Target: MarR family transcriptional regulator, from Alphaproteobacteria.

Target sequence: MSSDRLKQIPGSEKAPYVGALLRLAHQVARSRLLQALAERGLADVTEAHLGLFQYPPADGMRPTDLAKRLGASKQAVNHLVGQLEKLGYLQRRREPGNGRATIHFTERGWLVLESNIATMRQLEADWQRQLGKRRFADLKAALQELTGFT

Starting binder sequence: SELSRIALMLRILAQLVERFPGFRREFEEFLERYLRLRRRDPDDPDDPDDPDGDGVGPAADRLERELYRAIREIFERNFLK

A model of the two together, with the target as the first chain:
């Protein structure tokens, strides 16, 4: 008698919901960023600091506006800005006329941005090589559509 | 040093122009200005790259400000939609 090929599979091995996959992909990117910074002698930038070096860069922003962009409290952002200022990656400057501070990257801060851009270019090249040009382009296009980023 | 900061900003702009090629001509103009600044002989008072005779500092300061503005514009036009 023929073997039973019915798909009674104990313990379904379905892929995780997309949120878990996005978290894992995001962690790959963050790990690459930190490793590249360490290789450039910028290892005192931690994972908590990476949000301040996202696109567009925090350069020229007030800490209160940066907190809104990051979805973080003013206290949390001021703490991170203070740490990076102490480490020499940025400085706060007072605007004339109202005394409000804005964030400005130092040369060391711009080096972090250079490293992060280069690392993301390398990551995309690696994923394009792994997936192929068409599948990688489709992945990017889908993410842009789903996030509203054009 | 001032020239090292300009070179760093040029490296950043070069990476951005690879992704956003509409800014390539502007990048090439900045690069040419930087190369002229780097070639200047500070002992030559008639340097054609410094017709006012005010040295490297003011021309480098202007180039740095323009580079910063260009980099910021690329981010604003392509990442803040």

Every structure and every binding effect described here was computed; none was measured.

### Variant 1: M9S + L80M

Introducing M9S + L80M was predicted to lower binding to the target, so the starting design remained the running best. M9, on helix 1, had only grazed the target's W110, while L80, in the C-terminal loop, had packed against the target's P56. Neither new side chain could be placed reliably. Serine is small and polar, a plausible handicap beside a tryptophan, but the two mutations were not separated.

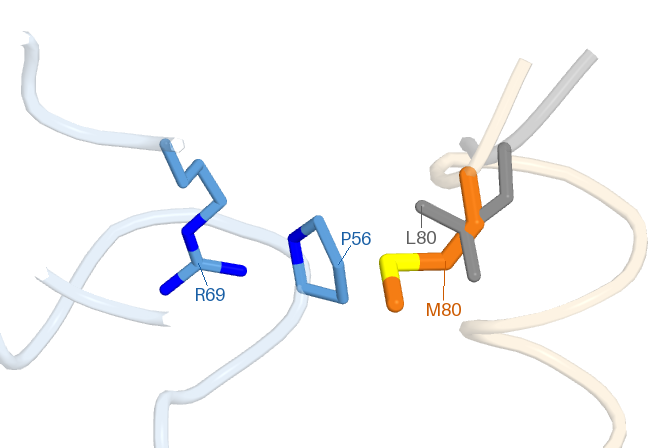
L80M laid onto the earlier design's pose, with the old side chain gray, the new one orange and the target's P56 and R69 blue. The close-ups each come from a single predicted structure, whose polar contacts are dashed; the discussion ignores those that don't recur across predictions.

### Variant 2: I12A + Q15N

I12A + Q15N left the binder's predicted hold on the target looser than the running best's, and neither mutation was kept. Both sit on helix 1. I12 had packed on the target's W110 and E114; Q15 had packed on I117, A118 and R121, with hydrogen bonds to R121 and the backbone of A118. The model gave no dependable contacts for the replacements. Both are shorter, which probably cost reach, though the share of each is unknown.

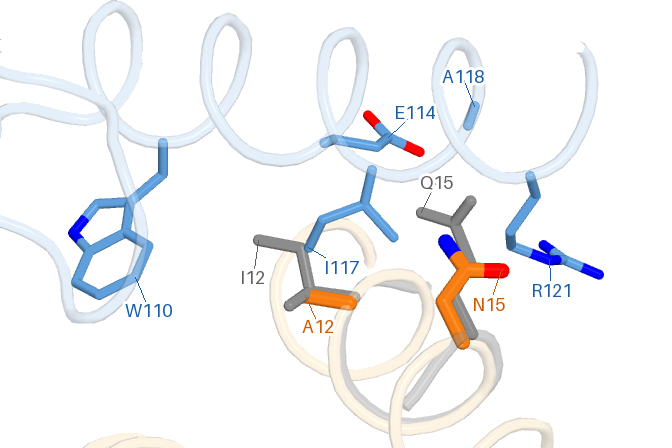
I12A and Q15N laid onto the earlier design's pose, with the target's W110, E114, I117, A118 and R121.

### Variant 3: I12A + L16H

Predicted affinity for the target following I12A + L16H, with the running best as reference, decreased. The starting design stayed in place. I12 had packed on the target's W110 and E114, and L16, one turn further along helix 1, had made slight contact with I117. No trustworthy interface emerged for A12 or H16. Histidine is more polar than leucine and may suit the neighborhood of I117 less well, but again two changes came together.

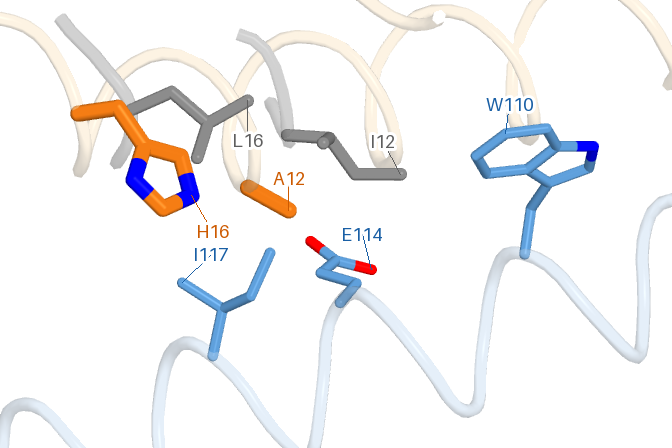
I12A and L16H laid onto the earlier design's pose, with the target's W110, E114 and I117.

### Variant 4: I12D + R19D + R72Y + F75I

The I12D + R19D + R72Y + F75I variant was scored against the running best, and its predicted binding was judged worse. It was set aside. On helix 1, I12 had packed on the target's W110 and E114, and R19 had sat near K140, a like charge. On helix 3, the R72 side chain had hydrogen-bonded to the backbone of D59, and F75 had packed on Y55, P56 and P57. None of the new contacts could be read with confidence. D12 would bring a negative charge toward E114, a likely penalty, but the result belongs to all four mutations.

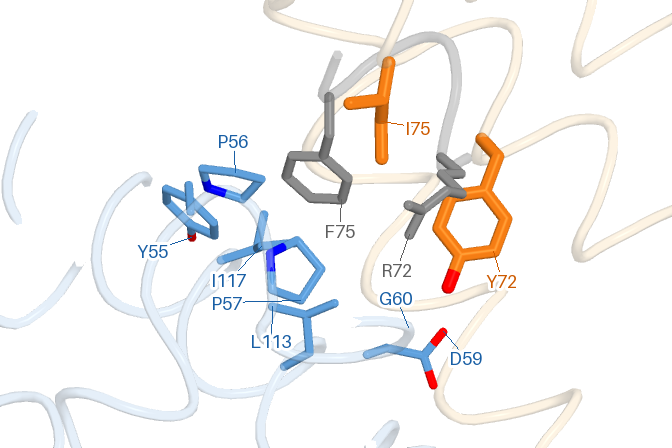
R72Y and F75I laid onto the earlier design's pose, with the target's Y55, P56, P57, D59, G60, L113 and I117.

### Variant 5: I71V

The verdict on I71V was reduced predicted binding, and isoleucine stayed. I71, on helix 3, had no steady contact with the target in the starting design, and V71 could not be placed confidently. The contacts therefore do not explain the loss.

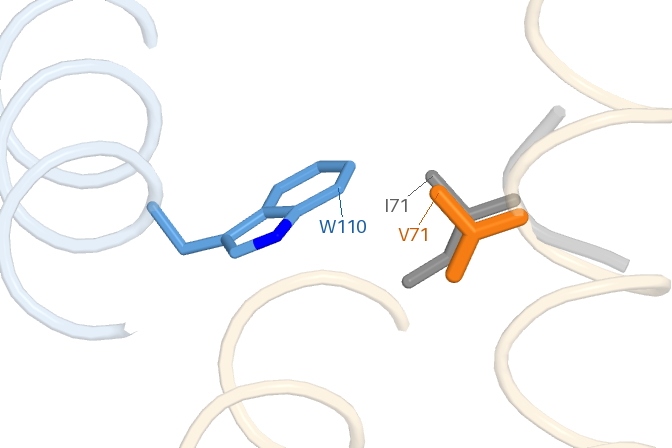
I71V laid onto the earlier design's pose, with the target's W110.

### Variant 6: R72L

Carrying R72L, the binder was, in relation to the running best, impaired in predicted binding. R72 was retained. Its side chain, on helix 3, had hydrogen-bonded to the backbone of the target's D59. Leucine cannot form that bond, and no reliable new contact appeared to make up for it, which may account for the drop.

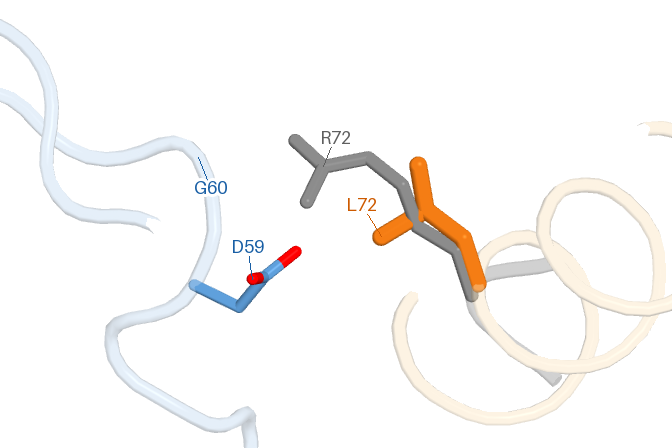
R72L laid onto the earlier design's pose, with the target's D59 and G60.

### Variant 7: S1N + Q15K

Introducing S1N + Q15K was predicted to lower binding to the target, leaving the starting design as the running best. S1, at the N-terminal end, had only brushed the target's E107. Q15 had packed on I117, A118 and R121 and hydrogen-bonded to R121 and the backbone of A118. The new residues had no dependable placement. K15 would put a positive charge near R121, a probable source of repulsion, although S1N was present too.

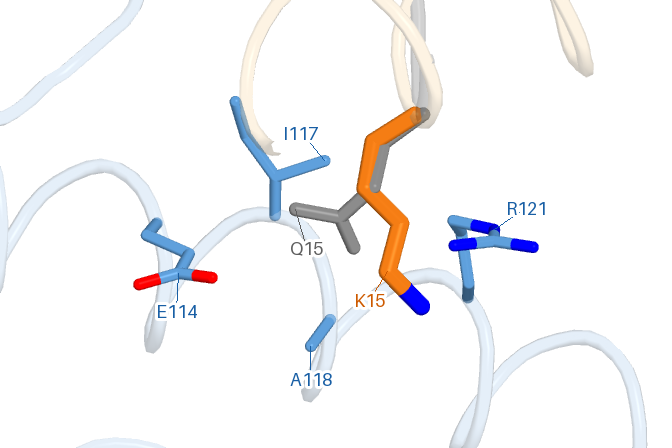
Q15K laid onto the earlier design's pose, with the target's E114, I117, A118 and R121.

### Variant 8: L8V

L8V left the binder's predicted hold on the target tighter than the running best's, and V8 was carried forward. L8, on helix 1, had packed on the target's W110, L111 and E114. V8 kept W110 and L111 but lost E114. Valine is smaller yet still hydrophobic, so it could hold the greasy part of the contact; why it should do better than leucine is not evident from the contacts.

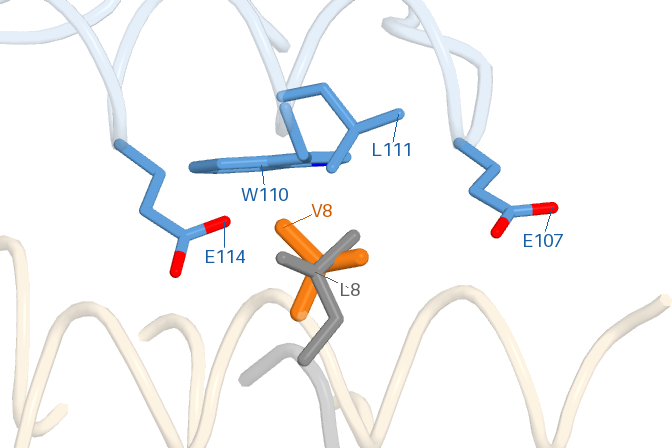
L8V, with the target's E107, W110, L111 and E114.

### Variant 9: R72W

Predicted affinity for the target following R72W, with the L8V design as reference, decreased sharply. The mutation was dropped. In this running best the R72 side chain hydrogen-bonded to the backbone of the target's P57. W72 had no pose worth trusting. Tryptophan could not be expected to replace arginine's charge, but the contacts do not show why the loss was so large.

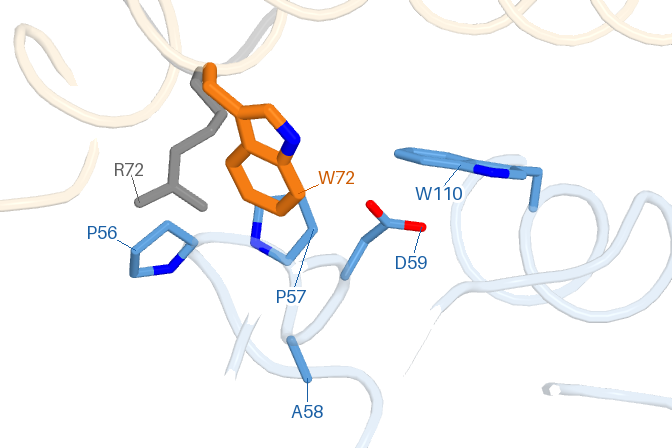
R72W laid onto the earlier design's pose, with the target's P56, P57, A58, D59 and W110.

### Variant 10: S4V + F75L + F79Q + L80F

The S4V + F75L + F79Q + L80F variant was scored against the running best, and its predicted binding was judged far worse. The L8V design stood. S4 had touched the target's E107 lightly, F75 had packed on Y55 and P57, F79 had made marginal contact with F149, and L80 had packed on P56. All four new side chains lacked a reliable interface. Replacing greasy F79 with polar glutamine near F149 may have hurt, but the damage cannot be divided among the mutations.

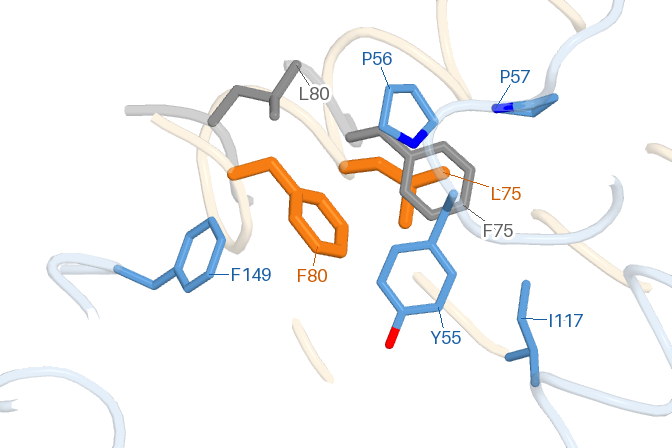
F75L and L80F, with the target's Y55, P56, P57, I117 and F149.

### Variant 11: S4A + M9A + Q15M + F79P

The verdict on S4A + M9A + Q15M + F79P was greatly reduced predicted binding, and none of the four was kept. S4 and F79 had made light contact with the target's E107 and F149, and M9 had packed on W110. Q15 was the busiest: it packed on I117, A118 and R121 and hydrogen-bonded to R121 and the backbone of E114 and A118. No confident contacts replaced these. Methionine lacks glutamine's amide, so lost hydrogen bonding is a likely contributor, not a proven cause.

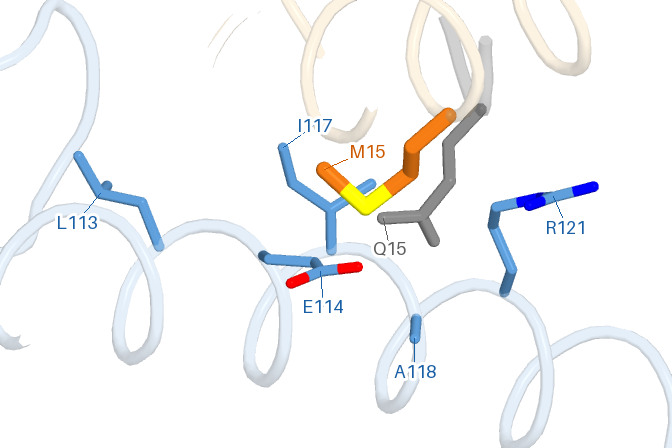
Q15M laid onto the earlier design's pose, with the target's L113, E114, I117, A118 and R121.

### Variant 12: R19E + R72W

Carrying R19E + R72W, the binder was, in relation to the running best, far improved in predicted binding. Both mutations joined L8V. R19 had formed a salt bridge with the target's E124 while lying near the like-charged K140; E19 instead paired with R121. On helix 3, R72 gave up its hydrogen bond to the backbone of P57, and W72 packed on P56. I71 gained contacts with Y55 and P57. The charge reversal at 19 probably helped by removing the like-charge approach to K140, but R19E was not tested alone.

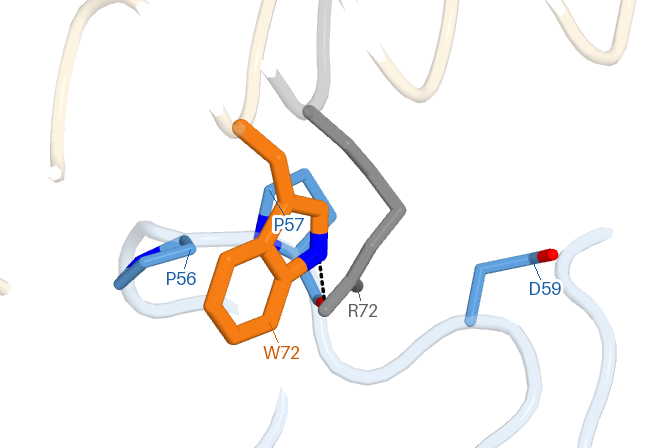
R72W, with the target's P56, P57 and D59.

### Variant 13: K81N

Introducing K81N was predicted to lower binding to the target, so K81 stayed. This C-terminal loop residue had only skimmed the target's F149, and N81 made no steady contact at all. Elsewhere, Q15 exchanged its hydrogen bond to R121 for one to the backbone of E114, and I12 lost Y55. These mixed shifts do not clearly explain the result.

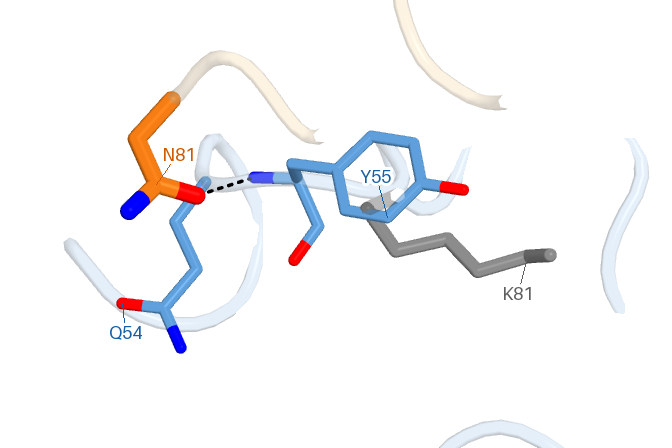
K81N, with the old binder laid onto the new pose and the target's Q54 and Y55.

### Variant 14: I71V

I71V left the binder's predicted hold on the target much looser than the running best's, and isoleucine was kept. In this background I71 packed on the target's Y55 and P57; V71 had no steady contact. I12 also lost Y55, and L16 lost I117. Valine's smaller side chain may have fallen short of the surface here.

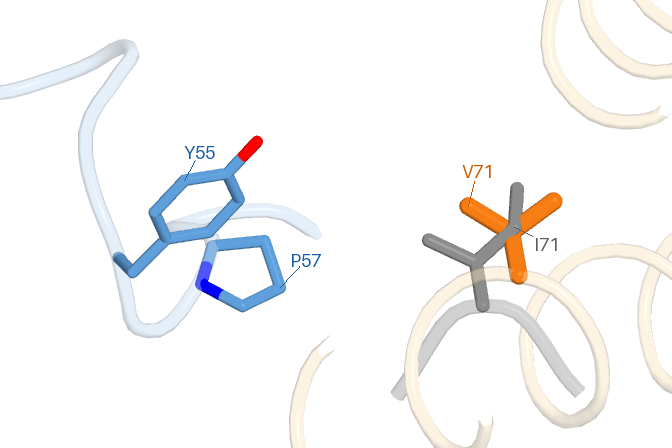
I71V, with the target's Y55 and P57.

### Variant 15: I12V + Y68T + F75M + K81N

Predicted affinity for the target following I12V + Y68T + F75M + K81N, with the running best as reference, increased, and all four were carried forward. V12 kept the target's L113 and E114 but lost Y55 and W110. T68 gave up the tyrosine's hydrogen bonds to the backbone of P57 and D59, keeping W110 and adding A58. M75 exchanged Y55 for P56 and L113. N81 now hydrogen-bonded to the backbone of F53 and Q54, polar contacts that may have offset some losses. No single mutation can claim the gain.

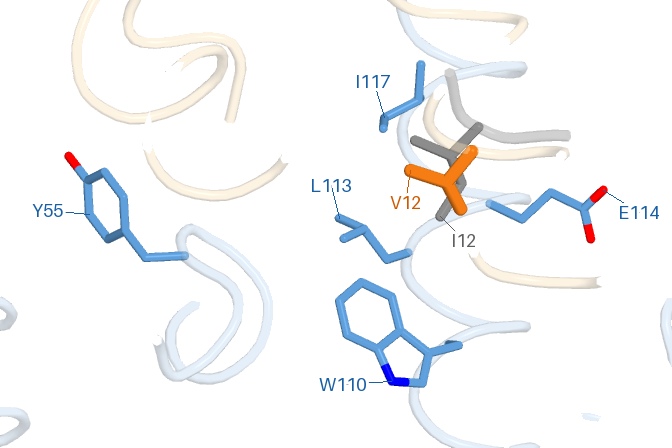
I12V, with the target's Y55, W110, L113, E114 and I117.

### Variant 16: I71V

The I71V variant was scored against the running best, and its predicted binding was judged about equivalent. It was not carried forward. I71 had packed on the target's P56 and W110, and V71 kept both. Since valine is also hydrophobic, that preserved contact plausibly explains the even result.

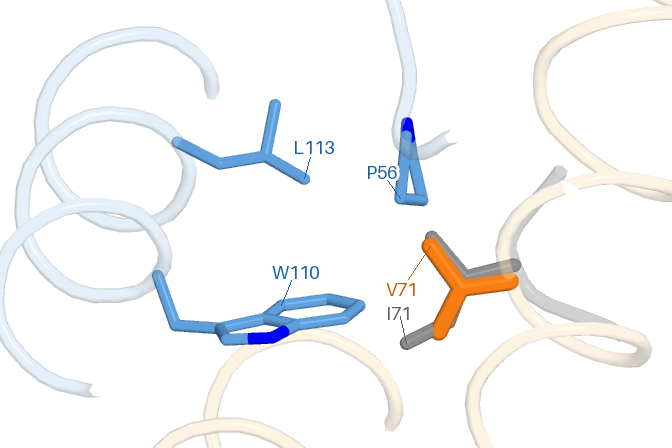
I71V, with the target's P56, W110 and L113.

### The overall best

The best design overall was the one carrying L8V, I12V, R19E, Y68T, R72W, F75M and K81N, with I71 unchanged. Its binding was predicted to be far better than the starting design's.

Final binder sequence: SELSRIAVMLRVLAQLVEEFPGFRREFEEFLERYLRLRRRDPDDPDDPDDPDGDGVGPAADRLERELTRAIWEIMERNFLN

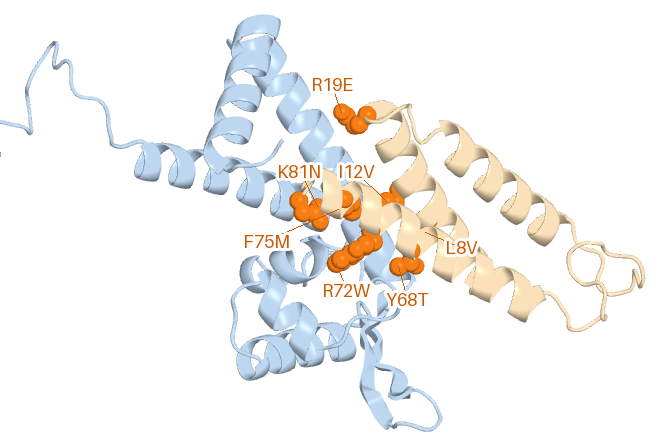
The whole final complex, with the target pale blue, the binder pale orange and the side chains that differ from the start as orange spheres.

### What this target wants from a binder

The predictions favor a helix 1 that lays hydrophobic side chains along the target's W110, L111, L113 and I117. Valine served at 8, with support from a test of its own, and at 12 as part of a group; alanine and aspartate at 12 appeared only in losing combinations. Position 15 favors glutamine, which both packs and hydrogen-bonds: asparagine, lysine and methionine all lost, though always with other mutations. R11 faces E114, and acids at 18 and 19 face R121, so matching charge looks useful, although R11 and E18 were never varied.

On helix 3, positions 71, 72 and 75 meet the patch around Y55 and P56, which favors hydrophobic or aromatic contact. Context matters: W72 lost heavily alone but belonged to a much stronger pair with E19, and V71 ranged from far worse to neutral. M75 fared well only in a group; isoleucine and leucine there sat in losing ones.

In the C-terminal loop, F79 is best left hydrophobic, since glutamine and proline both came with large losses, in company. N81 lost alone and succeeded only alongside other changes. The predictions advise against shortening or charging side chains that face the hydrophobic surface, placing like charges together, and assuming that a mutation's effect will carry over to a new background.